# A nanobody interface on a DUF6265 domain

The surface that this nanobody covers is a stretch of β-strands bordered by loops, with aromatic and aliphatic side chains lying among polar and acidic ones. It belongs to a DUF6265 domain-containing protein from Alphaproteobacteria.

Target sequence: MKRLAALLLIAGCTSAPSSAREASLDWLTGCWENADDSYREVWSPSEQGYYFGYAVSLKDGAVSFFEQTRIDPGPPAVFNAYPAGKGLSPFPEISRTDTSISFAEPAHDYPQLIVYRKTEAGLSARISLEDGSSAQDFDFAPCPIPR

Starting nanobody: EVQLVESGGGLVQPGGSLRLSCAASGRTSSIIIMAWYRQAPGKGRELVAGIIGGTDTVYADSVKGRFTISRDNAKNTLYLQMNSLRPEDTAVYYCAANLRFIWEELLKDPNYLDYWGQGTLVTVSS

Backbone model:
């Protein structure tokens, strides 16, 4: 069990009381697109705490990459990605606020940390090593549901 | 909107060394992934080494300890230092880049890379 005691008193024994209720991920749902419309990420409304999604990259208007995604309810919530249909190791949640969630998997080479954050313009994502180094930031705006 | 130009290939004897360069131009500040691939005659294109997120490196098992990938961000240039070369390293070496993230597990499939150079031939022969 990875204790996050250095960060919080989440250590393997005391469950976080009621935080899942106070910090839904409903702000993540919808269609999100980067500035040049070359990447789109879609998340479903909650289904009993599950969020299902997909992402596509576009090149000259054609799909060049896709993945399915899923967040399992918690605590801890778990981020799952299926690039081209093949599942990766899961990324368990390590922290959450009313407008953000962080997922980490230290055994992954890169990224090890994925952070989603609700912004005034829409949604942002940050990927990095577990200690926050080598960070890359992505900003998204809402998009219409793809036809 | 990114252009990649390789150089440094040539003929070298087994045990020798070469340094490949890949000069990037265009939207280089947006490059998240740069990598070297190679294609031997009659074979598919395979990953040699990659840099993800600026400094995190990955290597094919066949080149670990012999090849070193590095990137000079000020010059927008990717390097591959190839030491202890073997005849089975003979291939056309390609530089590739992405402006968007892909998972490391997908780097083995060259179809997920958006931008490619023309290739530079490396021949390891006595």
């Amino acid at each position: 069990m990875k204790r996050l005691a250095a960060l919080l008193l989440i250590a393997g024994c005391t469950s976080a009381p009621s935080s899942a209720r106070e910090a839904s991920l409903d702000w993540l749902t919808g269609c999100w697109e980067n500035a040049d419309d070359s990447y789109r990420e879609v998340w479903s409304p909650s289904e009993q705490g599950y969020y299902f999604g997909y992402a596509v990259s576009l090149k000259d208007g054609a799909v060049s990459f896709f993945e399915q995604t899923r967040i399992d309810p918690g605590p801890p919530a778990v981020f799952n990605a299926y690039p081209a249909g093949k599942g990766l190791s899961p990324f368990p949640e390590i922290s959450r606020t009313d407008t953000s969630i962080s997922f980490a998997e230290p055994a992954h080479d890169y990224p090890q940390l994925i952070v989603y954050r609700k912004t005034e313009a829409g949604l942002s994502a940050r990927i990095s090593l577990e200690d926050g180094s080598s960070a890359q930031d992505f900003d998204f705006a809402p998009c219409p549901i793809p036809r | 909107e990114v252009q990649l130009v390789e150089s440094g290939g040539g003929l070298v004897q087994p045990g020798g060394s070469l340094r490949l360069s890949c000069a990037a131009s265009g939207r280089t500040s947006s490059i998240i992934i740069m990598a070297w691939y190679r294609q031997a005659p009659g074979k598919g294109r395979e990953l040699v080494a990659g840099i993800i997120g600026g400094t995190d490196t990955v290597y094919a098992d066949s080149v670990k300890g012999r090849f070193t990938i590095s990137r000079d961000n000020a010059k927008n240039t990717l390097y591959l230092q190839m030491n202890s070369l073997r005849p089975e390293d003979t291939a056309v070496y390609y530089c590739a880049a992405n402006l968007r993230f892909i998972w490391e597990e997908l780097l083995k499939d060259p179809n997920y890379l958006d931008y490619w150079g023309q290739g530079t031939l490396v021949t390891v022969s006595s």

All structures and binding effects described here are computed, not observed. Each candidate is compared with the parent, the best design up to that point. Mutations always belong to the binder, and numbering runs sequentially along each chain rather than following an antibody scheme.

## CDR2 and the flanks of CDR3

The first candidate, I52W+L106Y, enlarges two aliphatic residues: I52 in CDR2, which rests on target Y110, and L106 in CDR3, which lies against target F65 and P83. With these mutations, the nanobody is predicted to bind far more loosely. No reliable complex emerges, so the new contacts are unknown. Either ring may be too bulky for its site.

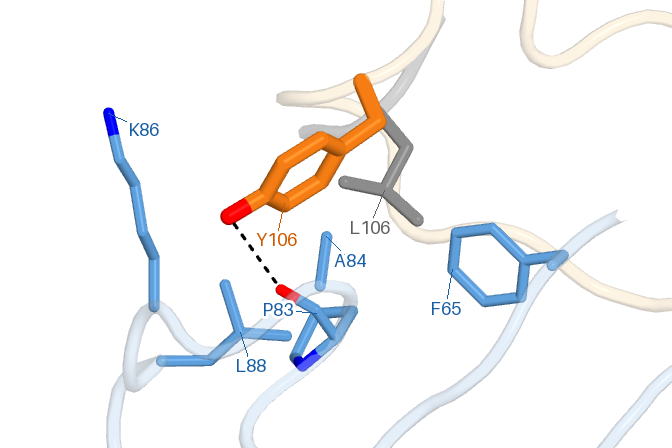
L106Y beside target F65, P83 and L88, with the old side chain in gray, the new one in orange and target residues in blue. In every panel, a dashed line is a polar contact in that particular model; the text follows the consensus of the predictions, so the two can differ.

T55N replaces a CDR2 threonine that hydrogen-bonds to target S134. Against the parent, predicted binding is a tie. The asparagine only grazes that serine, which suggests that the hydrogen bond contributes little. The parent is kept.

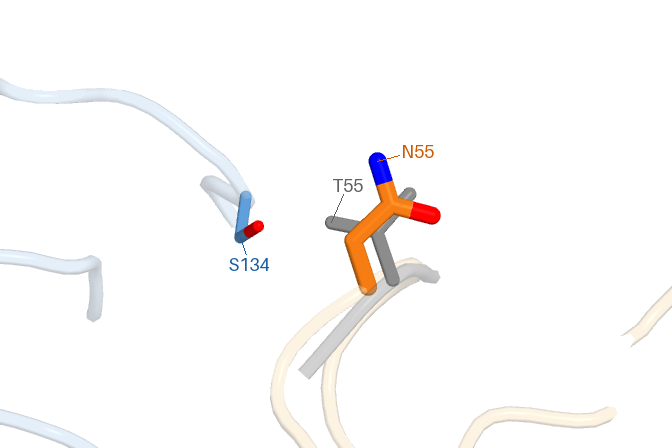
T55N next to target S134.

I32V+E105Y shortens a CDR1 residue lying on target Q136 and F138, and replaces a CDR3 glutamate that touches target L88 and hydrogen-bonds to target H108. When it comes to this pair, modelled binding gets much worse. The nanobody cannot be placed with confidence. Loss of the hydrogen bond, crowding by tyrosine and poorer CDR1 packing are all possible causes.

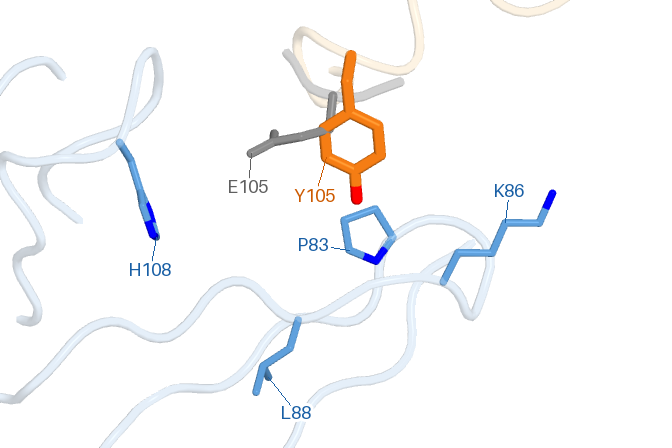
E105Y near target P83, L88 and H108.

G53K+Y112K puts lysines in place of a CDR2 glycine that skims target Y110 and S134 and a CDR3 tyrosine that leans on target F65. This candidate is expected to hold the target far more loosely, and its position is uncertain. A long side chain may not fit where the glycine sits, or a charged one may be a poor partner for the target's phenyl ring.

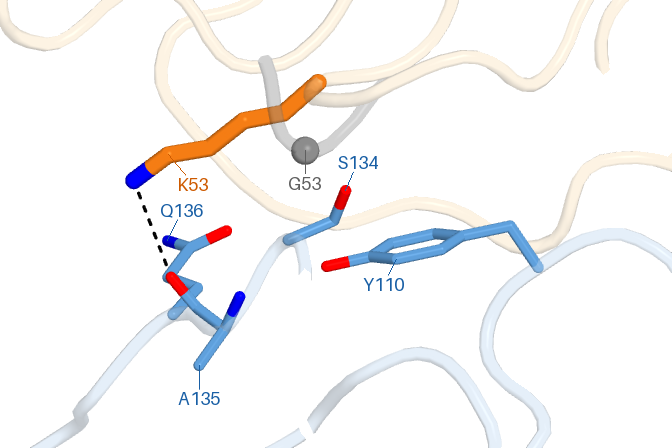
G53K with target Y110, S134 and Q136.

T55V+D114F exchanges two polar residues for hydrophobic ones. In the parent, T55 hydrogen-bonds to target S134, and the backbone of D114 in CDR3 does so to target K59. The computed comparison is a draw, and the parent stays. The nanobody sits differently, however, with V55 against target S64 and F114 against target Y110 and L129. The result therefore says little about how either mutation suits the original arrangement.

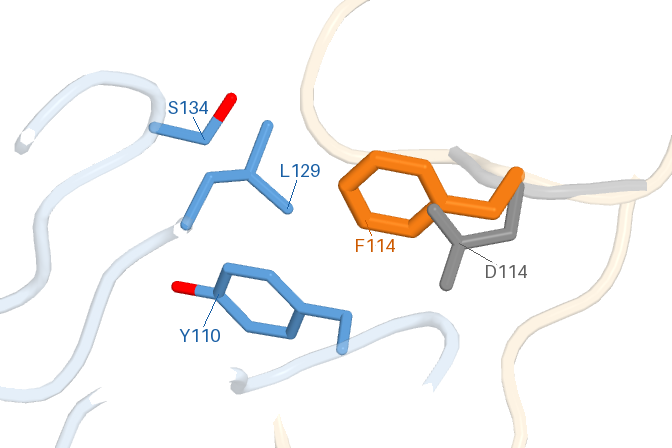
D114F near target Y110, L129 and S134, with the old binder laid onto the new pose.

T55G+R100M removes the side chain that bonds to target S134 and replaces a CDR3 arginine resting on target S57. Here predicted binding gets better, and the candidate becomes the parent. M100 touches target Y39 as well as S57. Elsewhere, binder F101 gains contact with target F138, binder Y112 with target A84, and binder D114 packs against target K59. An uncharged, flexible methionine may suit the aromatic neighbour, and glycine may let CDR2 relax, but the pair does not separate these effects.

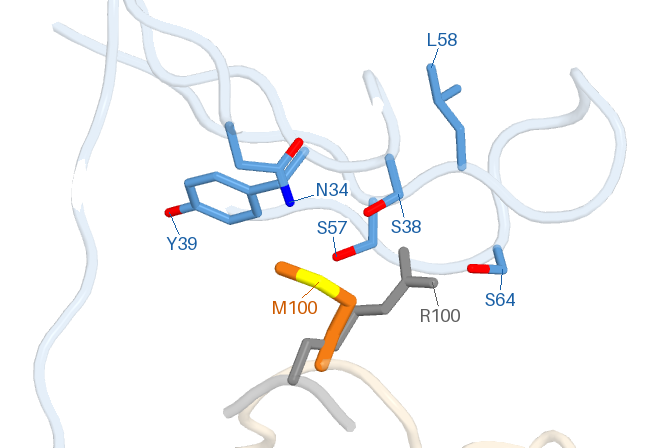
R100M among target N34, Y39 and S57.

## The centre of CDR3 and its neighbours

F101P alters a phenylalanine that nestles among target Y110, P111, I127 and F138. With proline there, the nanobody is predicted to bind more loosely. P101 still reaches target I127 and F138 but not the other two, and binder D56 also parts from target Y110. Proline probably covers too little of this hydrophobic patch, and it may constrain the loop as well.

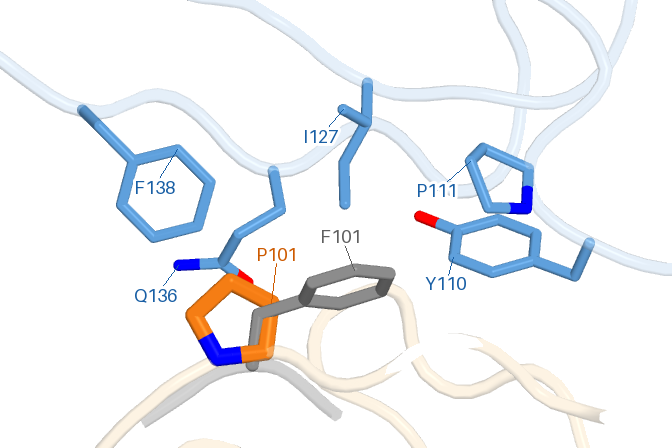
F101P facing target Y110, P111, I127 and F138.

M100R+K108R restores arginine where methionine touches target Y39 and S57, and changes a CDR3 lysine that has no lasting contact with the target. Between candidate and parent, neither has a predicted advantage, so the parent is retained. R100 only brushes target S57, S64 and F65, R108 finds no stable partner, and binder R27 loses its salt bridge to target D36. Since methionine can be given up here at no evident cost, the earlier gain cannot simply be credited to it.

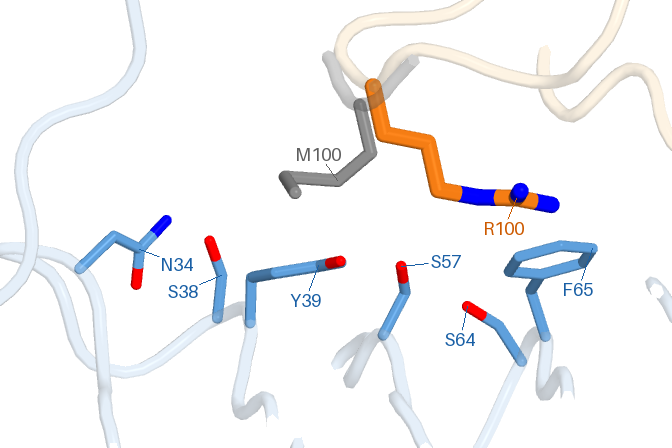
M100R near target Y39, S57, S64 and F65.

F101Q puts a polar amide in place of the ring that meets target Y110, P111, I127 and F138. With this mutation, computed binding gets worse. Glutamine keeps only target Y110 and I127. The backbone of binder G54 gains a hydrogen bond to target S134, while binder Y112 leaves target A84. Taken with the proline result, this suggests that the site prefers a broad nonpolar side chain.

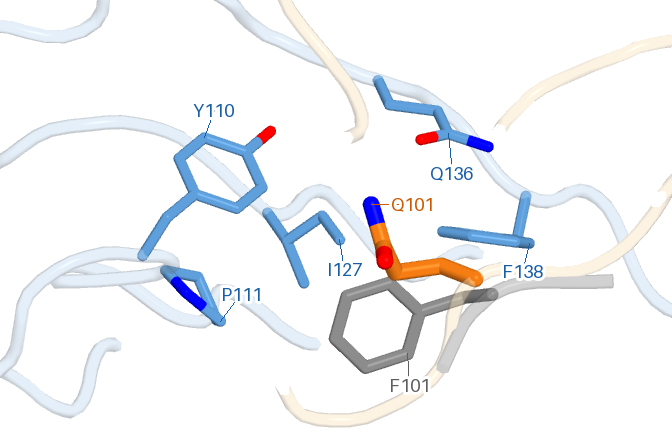
F101Q beside target Y110, P111, I127 and F138.

G53M+W103V adds a side chain to the glycine lying lightly against target Y110, S134 and Q136, and shrinks a CDR3 tryptophan. That tryptophan hydrogen-bonds to target E67 within a pocket formed by target F79, A81, P83, L88, F91, H108 and P111. The resulting nanobody is predicted to bind much more weakly, and it finds no dependable placement. Valine would leave much of the pocket empty, although methionine may add a cost of its own.

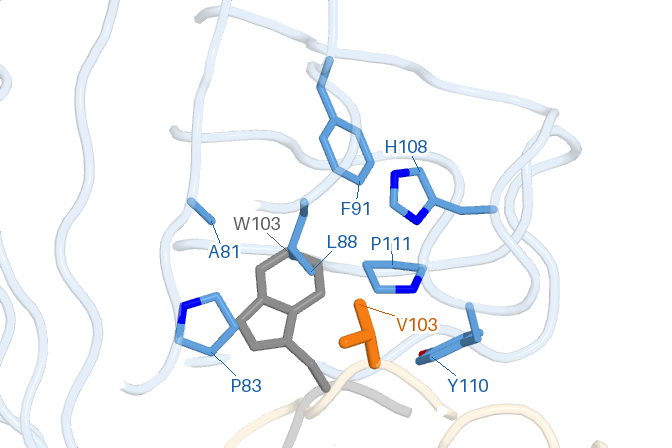
W103V among target A81, P83, L88, F91, H108 and P111.

G53N+E104H changes the same glycine together with E104, which lies against the like-charged target D109 and hydrogen-bonds to the backbone of target Y110. Set against the parent, the candidate comes out level in modelled binding and is not carried forward. H104 rests on target Y110, and the backbones of binder N53 and G54 bond to target Q136 and S134, respectively. Glycine is thus not indispensable at binder position 53. The contacts do not explain why new hydrogen bonds and relief from repulsion bring no gain.

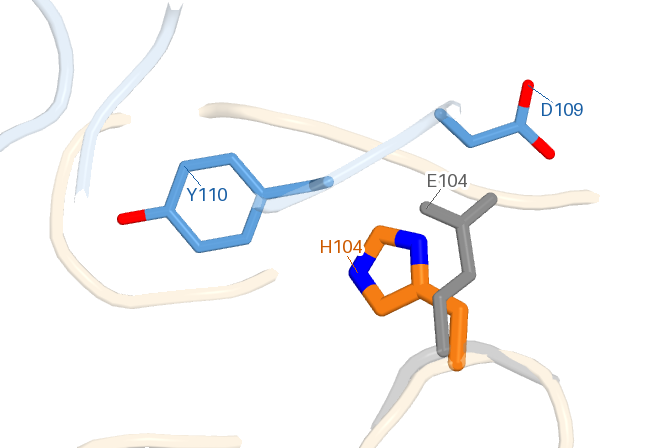
E104H beside target D109 and Y110.

W103R+E104R places arginines at the pocket tryptophan, which bonds to target E67, and at the glutamate next to target D109. For this pair, predicted binding gets far worse. No trustworthy complex is obtained, even though both arginines might seem to complement the target's acids. A likely reason is that burying a charge in a largely hydrophobic pocket costs more than a salt bridge could return.

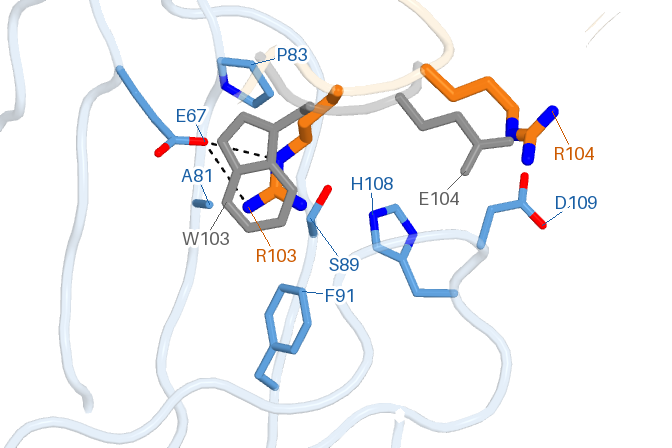
W103R+E104R with target E67, F91, H108 and D109.

F101L+E105P alters the ring on the patch around target P111 and I127, along with the glutamate that contacts target L88 and H108. This variant is expected to bind far more loosely, and its contacts cannot be assigned. Proline would remove the hydrogen bond to target H108 and could distort CDR3, while leucine offers less surface than phenylalanine. Either could be responsible.

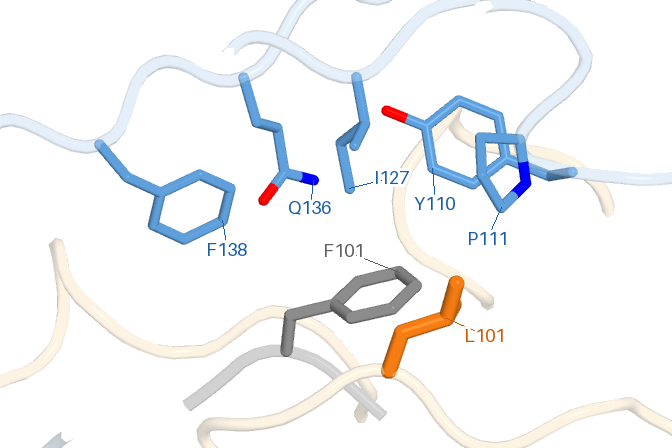
F101L near target Y110, P111, I127 and F138.

W103M changes only the tryptophan that fills the pocket and bonds to target E67. In predicted binding, the advantage goes to the parent by a wide margin. The variant has no well-defined position on the target, and this time the loss traces to a single residue. Methionine is hydrophobic but has neither the flat bulk of the indole nor its NH donor, so hydrophobicity alone appears insufficient.

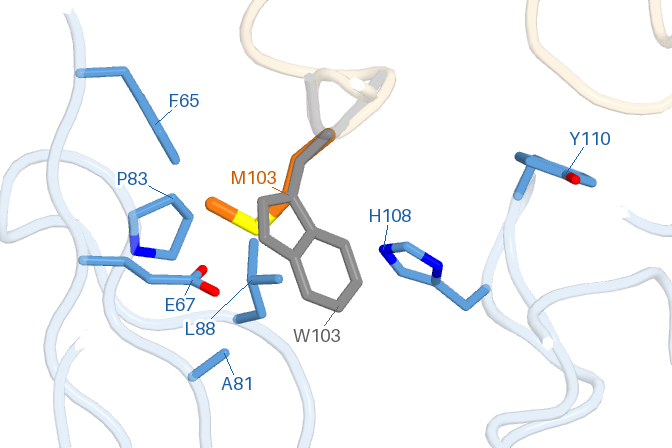
W103M among target E67, P83, L88 and H108, with the variant laid onto the earlier design's pose.

## Around target Y110 and F65

D56H replaces a CDR2 aspartate that lies against target Y110. When it comes to this mutation, computed binding gets much better, and the candidate becomes the parent. H56 keeps the same partner, while binder W103 now reaches target I114, and binder E104 gains packing and a backbone-to-backbone hydrogen bond with target Y110. An imidazole plausibly suits the tyrosine ring better than a carboxylate does. Removing a negative charge near target D109 may also help CDR3 to seat closely.

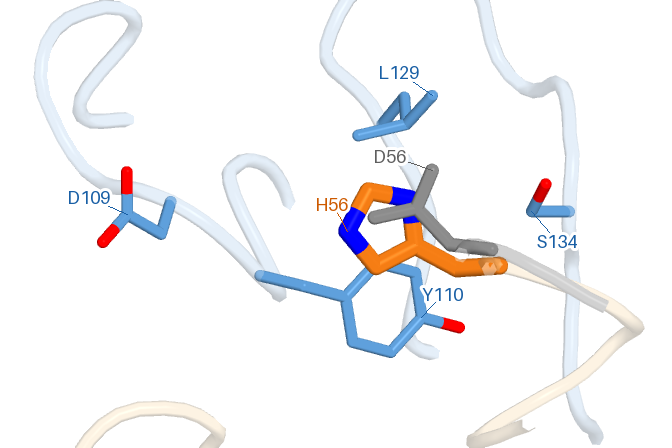
D56H with target D109, Y110 and L129.

N98L+Y112L introduces leucines at two CDR3 positions: N98, which makes no persistent target contact, and Y112, which touches target F65 and A84. With both in place, the nanobody is predicted to bind more tightly, and the mutations are kept. Each leucine meets target F65, suggesting a shared nonpolar cover for that ring, though neither can be credited alone. In CDR1, R27 trades its salt bridge with target D36 for a hydrogen bond to that residue's backbone and touches target S38, while binder S30 bonds to target N34. Binder M100 leaves target S57, and binder F101 leaves target Y110.

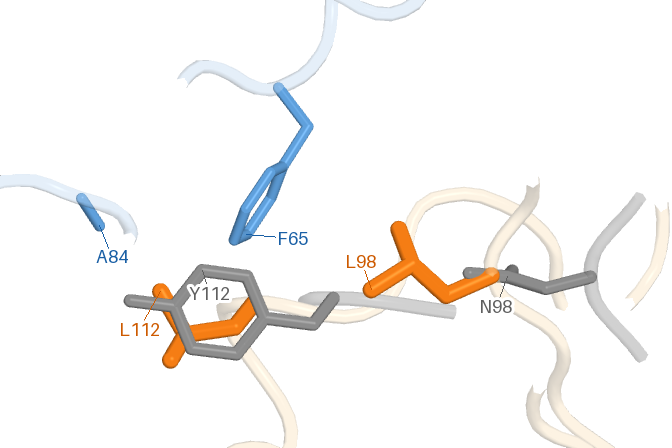
N98L+Y112L beside target F65 and A84.

## The interface as a whole

The best design carries T55G+D56H+N98L+R100M+Y112L and is predicted to bind far better than the starting nanobody.

Final sequence: EVQLVESGGGLVQPGGSLRLSCAASGRTSSIIIMAWYRQAPGKGRELVAGIIGGGHTVYADSVKGRFTISRDNAKNTLYLQMNSLRPEDTAVYYCAALLMFIWEELLKDPNLLDYWGQGTLVTVSS

Its interface is modelled with confidence, although part of CDR3 sits differently than in earlier parents. Binder F101 now lies on the strands around target Y39, S57 and F65, while binder I102 covers target P111, I127 and F138. Binder M100 meets target N34, Y39, F138 and F140.

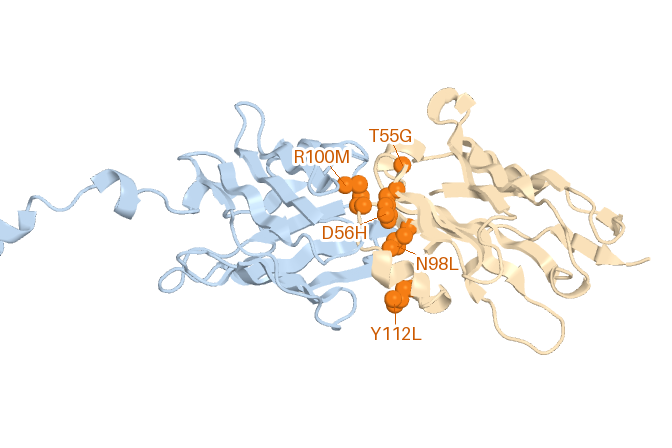
The final complex, with the target in pale blue, the binder in pale orange and side chains that differ from the start as orange spheres.

Above all, the predictions favor tryptophan at binder position 103, filling the pocket and bonding to target E67. They prefer phenylalanine to proline or glutamine at binder position 101, and strongly prefer histidine to aspartate at 56, against target Y110. Leucines at binder positions 98 and 112 are favored as a pair around target F65. Binder G55 and M100 are likewise favored together, although both positions tolerate other residues.

The predictions argue against a smaller or charged residue in the tryptophan pocket. They also counsel keeping binder I32, I52, E105 and L106 and avoiding lysines at 53 and 112, though that evidence comes only from paired mutations. Overall, they favor well-fitted rings and nonpolar side chains on this target's hydrophobic patches, whereas extra peripheral hydrogen bonds or nominally complementary charges bring no dependable gain.